Designing a nanobody against a NadR/Ttd14 AAA domain-containing protein

This site mixes acidic side chains, exposed backbone and hydrophobic patches on a strand and a helix. A binder must cover the greasy parts while compensating the polar groups for the water they lose. The target is a NadR/Ttd14 AAA domain-containing protein from Chloroflexota, possibly one domain of it.

Target sequence: MTNTPPTIAVVGPCASGKSTLIEKLKKRGYTAKHIAQEHSFVPDLWRKRAEPDVLIYLDVSFEESKQRQNISESPKSLYKNQIERLRHAREHADLFLNTTNLTPGEVFQQVQEYINQLKL

Starting nanobody: QVQLVESGGGLVQAGGSLRLSCGASGTSLRIDFMGWYRQASGKQRELVASITYRGRINYADSVKGRFTISRDNAKNTVYLQMNSLKPEDTAVYYCKAIGVSDGTLQHYWGQGTQVTVSS

The predicted pose of the binder on its target:
Amino acid sequence: MTNTPPTIAVVGPCASGKSTLIEKLKKRGYTAKHIAQEHSFVPDLWRKRAEPDVLIYLDVSFEESKQRQNISESPKSLYKNQIERLRHAREHADLFLNTTNLTPGEVFQQVQEYINQLKL
Amino acid sequence: QVQLVESGGGLVQAGGSLRLSCGASGTSLRIDFMGWYRQASGKQRELVASITYRGRINYADSVKGRFTISRDNAKNTVYLQMNSLKPEDTAVYYCKAIGVSDGTLQHYWGQGTQVTVSS
């Protein structure tokens, strides 16, 4: 095994909980990176930017995303554009986790359990 | 309900080959992790090989270079090609899968398939 700590990249639409998950992961000693794939016209930015050992995709519904951002009106087309830009990452994620009905603590718990299974 | 069905086990002479398959049925859900574990008589179950949805692979040291894991995501099926088999590979081989349902990890196990390697 290498002595290099594994790199975890987190992607997903706005308000999916990426920044909070990354903060919690860093506090536990992981190397974690936020990749703004949802805003990129480069389909595989996550790979080119980070070459992560583990790719985590956090999903969230359109309606929950609006509630988390405290926005009452937002075109669904902006959300759909983000989802399209995330397509390559979704197809290549090591874990796909829908966060719509989860707290930040629950998200972290599920991610940590999964990472432990990977025997990194 | 997800069910894992293994196939491809049997009796083979040392130096021979077998190919195991494991299909997941009863779900259209994405299966993020699939793998093979084995348990020899009187021993604890051990990881043999694992593969994630995007193809991240891990092998036990005892099988590196002899076994190859692969998966077909469209069929939710994992394969284990076992070459250069040795008598110590004799065990019941179990398929494992991990997916997410309602925000929680779900762990699934198959019933197992016997592999017997004679000298």

Numbering is sequential along each chain, not by an antibody scheme. Every structure and outcome here is computed, so each verdict comes from a prediction rather than an assay. Replaced residues always belong to the binder, and the starting nanobody is the current lead at the outset.

1. This design combines R30Y, Y53F and L105E. R30 hydrogen-bonds to the backbone of target R90 and A93, Y53 rests on target E91, and L105 lies against target E113 and Y114. What the trio produces is much weaker predicted binding. No reliable pose emerges, though lost arginine hydrogen bonds or a new carboxylate beside target E113 could be responsible.

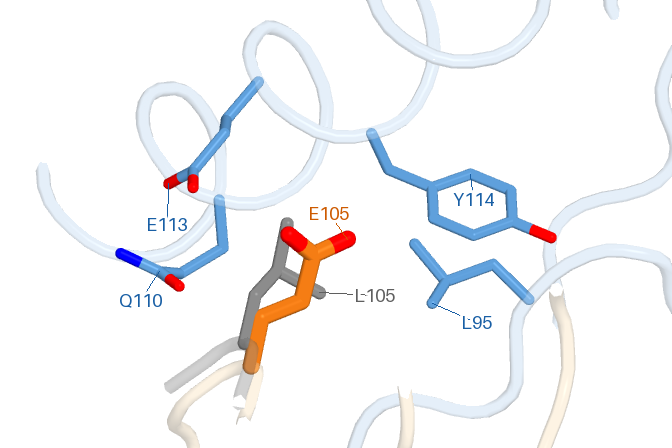
L105E overlaid on the earlier pose near target Q110, E113 and Y114, with the old side chain gray, the new one orange and target residues blue. These views use one predicted model apiece and draw its polar contacts as dashes; the text counts only contacts that most of the models share.

2. Next come D32F, R54N, I98T and G103D. D32 hydrogen-bonds to the backbone of target F96, R54 salt-bridges to target D94, I98 meets target Q117, and G103 grazes the surface. The likely effect is that binding gets far weaker. The binder cannot be placed confidently, so no single replacement can be blamed.

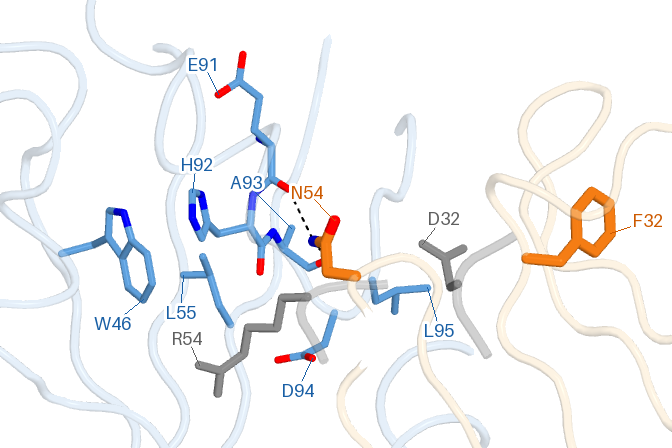
R54N and D32F near target W46, H92, D94 and L95.

3. R54H, V100M, G103D and L105Y alter the same arginine and glycine, plus V100's contact with target L97 and L105's with the helix. With these adopted, the binder is predicted to hold the target much more loosely. Its pose is uncertain, but a shorter, mostly neutral histidine would plausibly forfeit the salt bridge.

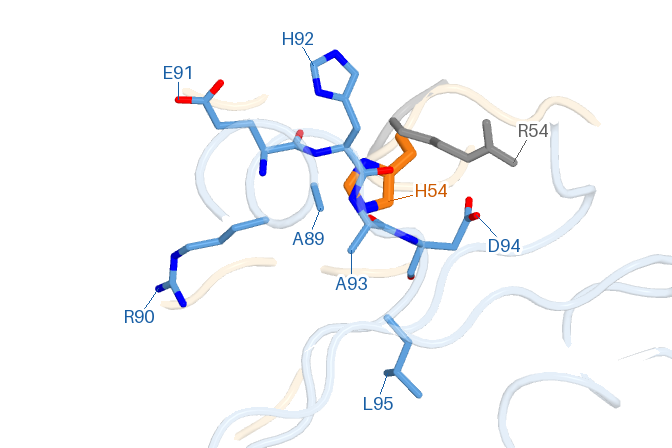
R54H overlaid on the earlier pose near target H92, A93 and D94.

4. R30F, Y53F, G103R and L105G revisit the first design's contacts, along with the glycine near target L102. In the model, this set greatly weakens binding to the target. There is no dependable pose to inspect, although phenylalanine cannot donate R30's side-chain hydrogen bonds and glycine cannot fill L105's space.

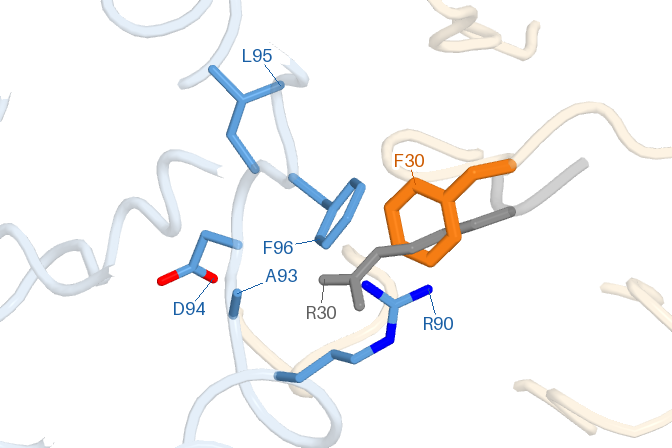
R30F overlaid on the earlier pose near target R90, A93 and F96.

5. R56H and K96T replace an arginine that brushes target D53 and D94 and a lysine that hydrogen-bonds to target Q117. In this variant, predicted recognition of the target is far poorer. The new contacts are unresolved; removing positive charge near an acidic surface is one possible cause.

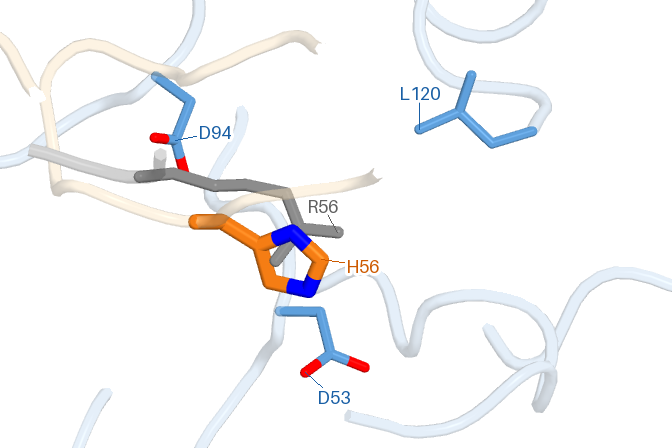
R56H near target D53, D94 and L120.

6. F33L, Y53R and V100T change three packing residues: F33 against target Y114 and L118, Y53 against target E91, and V100 against target L97. The prediction flags an affinity gain, and this design becomes the current lead. L33 sits against target Q117 and L118, while R53 and T100 hydrogen-bond to the backbone of target E91 and F96, respectively. These bonds may outweigh binder D32's lost contacts with target Y114, but the credit belongs to the set.

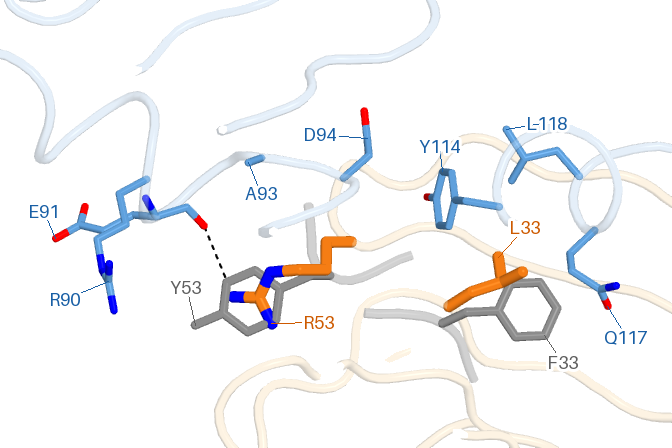
F33L and Y53R near target E91, Y114, Q117 and L118.

7. This design adds N58S, G103D, T104I and L105F. N58 hydrogen-bonds to the backbone of target L118, G103 skims the surface, and T104 and L105 contact target Q110. What they produce is essentially unaltered predicted binding, and they are not carried forward. S58 keeps the hydrogen bond, F105 meets target L95, L97 and Q110, and D103 and I104 find no lasting partner. Gains and losses may cancel.

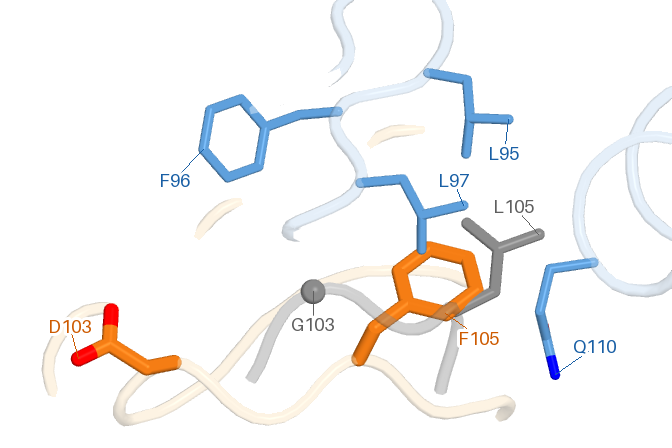
L105F and G103D near target L95, L97 and Q110, with the old binder overlaid on the new pose.

8. Next are R54K, T104E and H107S. Besides pairing with target D94, R54 hydrogen-bonds to the backbone of target P52 and D53. T104 touches target Q110, and H107 bonds to target E113. The expected effect is that binding gets much weaker. No trustworthy pose results. Lysine keeps the charge but lacks arginine's broad array of donors, which may matter alongside the other changes.

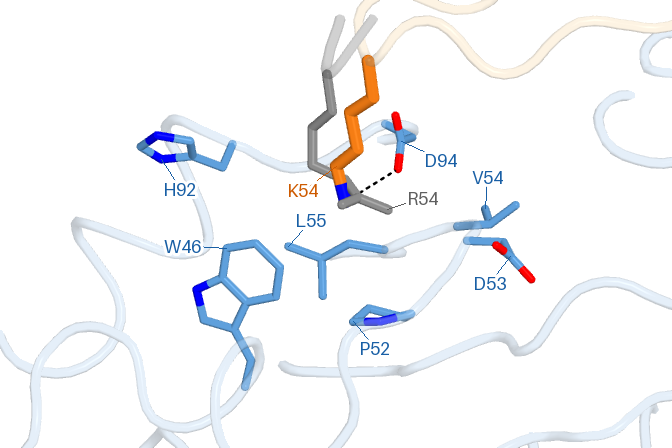
R54K near target W46, P52, D53 and D94.

9. I57T changes a residue with no stable target contact, and T104I one that leans on target Q110. Once both are adopted, the binder is predicted to bind more tightly, making this the current lead. T57 still has no steady partner and I104 still leans on Q110, so the contacts do not explain the gain.

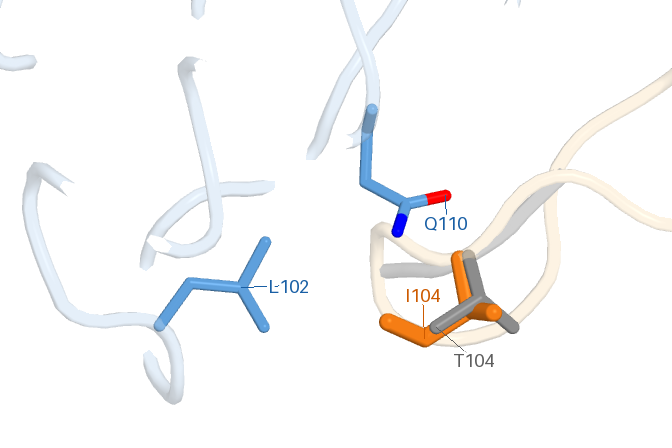
T104I near target L102 and Q110.

10. This design introduces T52R, R56F, G99N and S101R. T52 only grazes the target, R56 now salt-bridges to target D53, and G99 and S101 have no consistent contacts. In the model, the set strengthens binding and gives the new current lead. R52 salt-bridges to target D94, bonds to the backbone of target D53 and lies against target L118. F56 gives up the old salt bridge, while N99 and R101 stay unengaged. R52's reach is a plausible explanation, though it is not tested alone.

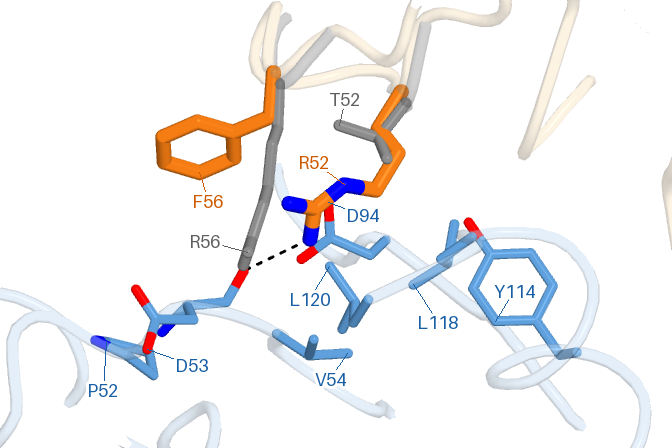
T52R and R56F near target D53, D94 and L118.

11. R30T and N58S replace the arginine spanning target R90, A93 and F96 and an asparagine now just brushing target L118 and K119. In this variant, modelled recognition is far poorer. T30 makes no steady contact, and binder R53 loses its backbone bond to target E91. Since S58 sits much as N58 does and is tolerated in design 7, losing R30 is the likelier cause.

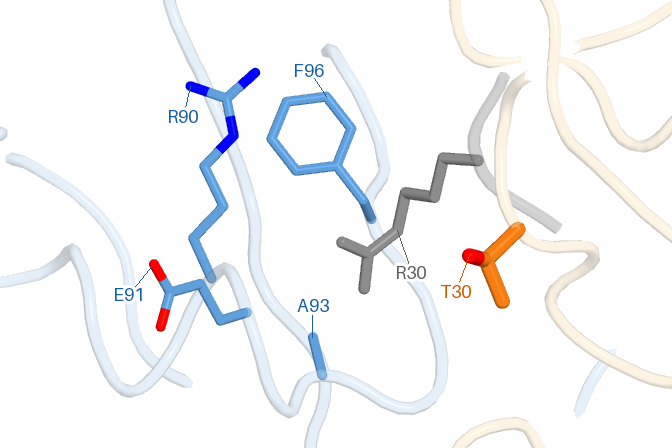
R30T near target R90, E91, A93 and F96.

12. R30Y and R52N replace that same arginine and one paired with target D94. The prediction flags a large affinity loss. Y30 retains only the backbone bond to target A93. N52 still reaches target D53 and D94, but without the salt bridge or the contact with target L118. Neutral side chains seem to do only part of the arginines' work.

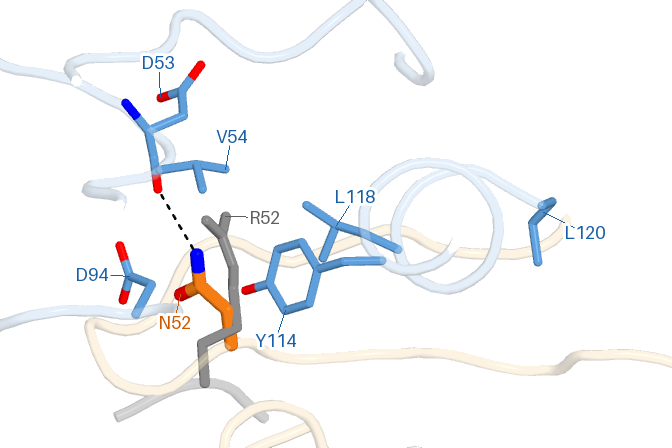
R52N near target D53, D94 and L118.

13. R30V, R52H, R53N and G103Y remove both of those arginines and a third that salt-bridges to target E91, and enlarge the glycine near target L102. What they produce is much weaker computed binding. The pose is unresolved, but losing so much charge and hydrogen bonding is a reasonable explanation.

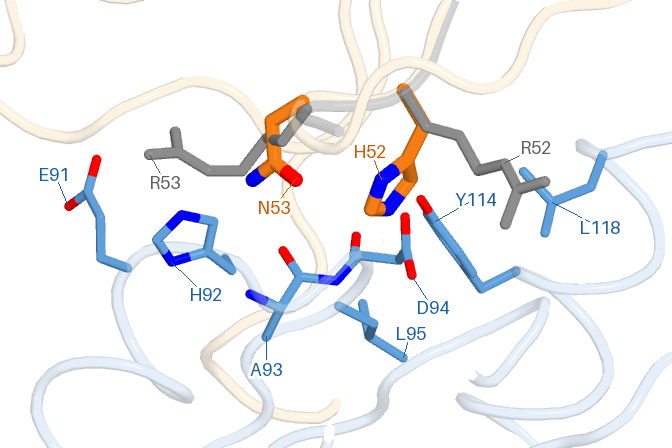
R52H and R53N overlaid on the earlier pose near target E91, D94 and L118.

14. D32S and I104Y change residues resting on target L95 and Q110, respectively. The predicted effect is that binding gets weaker. Yet S32 bonds to the backbone of target D94 and touches target Y114, while Y104 adds contacts with target L102 and E106. Binder R52 loses its packing against target D94, but the contacts offer no clear explanation.

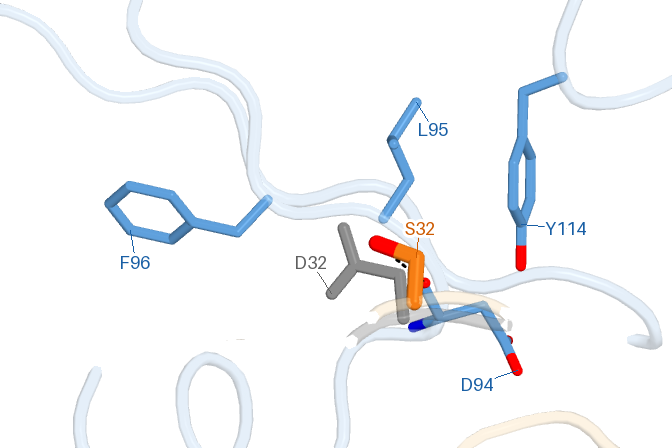
D32S near target D94, L95, F96 and Y114.

15. Next come R54L, T100F, D102S and I104N. R54 grips target D94 and nearby backbone, T100 engages target F96 and L97, D102 skims target N98, and I104 meets target Q110. With these adopted, the binder is expected to bind far more loosely. No convincing pose forms, perhaps because leucine and phenylalanine cannot supply the polar contacts they displace.

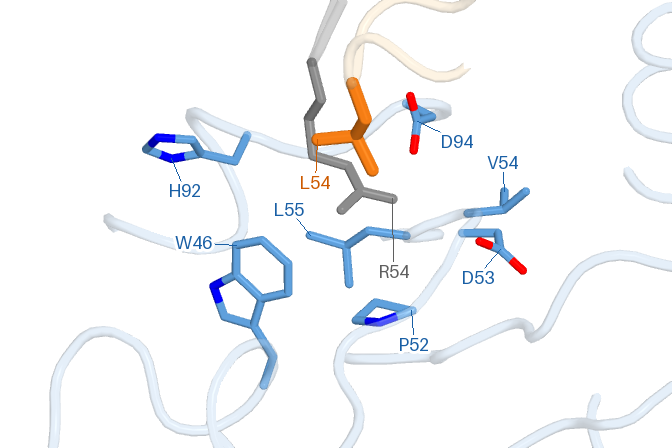
R54L near target W46, P52, D53 and D94.

16. R54Q and D102S again change that arginine, which also lies against target W46 and H92, and the lightly engaged aspartate. In the model, the pair weakens binding. Q54 hydrogen-bonds to target D94 but loses the salt bridge, the aromatic contacts and the bonds to target P52 and D53. S102 still only skims the surface, so R54Q is the likelier cause.

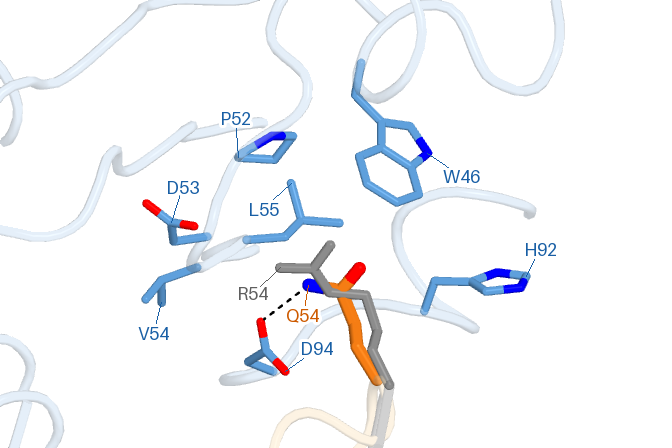
R54Q near target W46, D53, H92 and D94.

The best design overall is design 10, predicted to bind far better than the start, with a confidently modelled interface. It carries F33L, T52R, Y53R, R56F, I57T, G99N, V100T, S101R and T104I.

Final sequence: QVQLVESGGGLVQAGGSLRLSCGASGTSLRIDLMGWYRQASGKQRELVASIRRRGFTNYADSVKGRFTISRDNAKNTVYLQMNSLKPEDTAVYYCKAINTRDGILQHYWGQGTQVTVSS

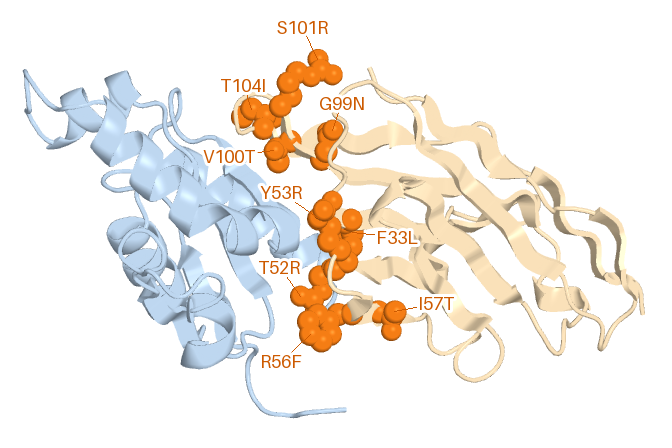
The whole final complex, with the target pale blue, the binder pale orange and side chains that differ from the start as orange spheres.

The predictions favor arginines at binder positions 30, 52, 53 and 54. All four hydrogen-bond to target backbone, and the last three also pair with target E91 or D94. The evidence is strongest for R30 and R54: every design replacing either fares worse, although always with other changes present.

Around them, the favored interface has D32 against target L95, a small hydroxyl side chain at 100 for the backbone of target F96, and aliphatic residues at 33, 98, 104 and 105 along the target helix, where binder K96 and H107 add hydrogen bonds. The predictions argue against shortening or neutralizing the interface arginines, and against assuming that extra contacts mean tighter binding.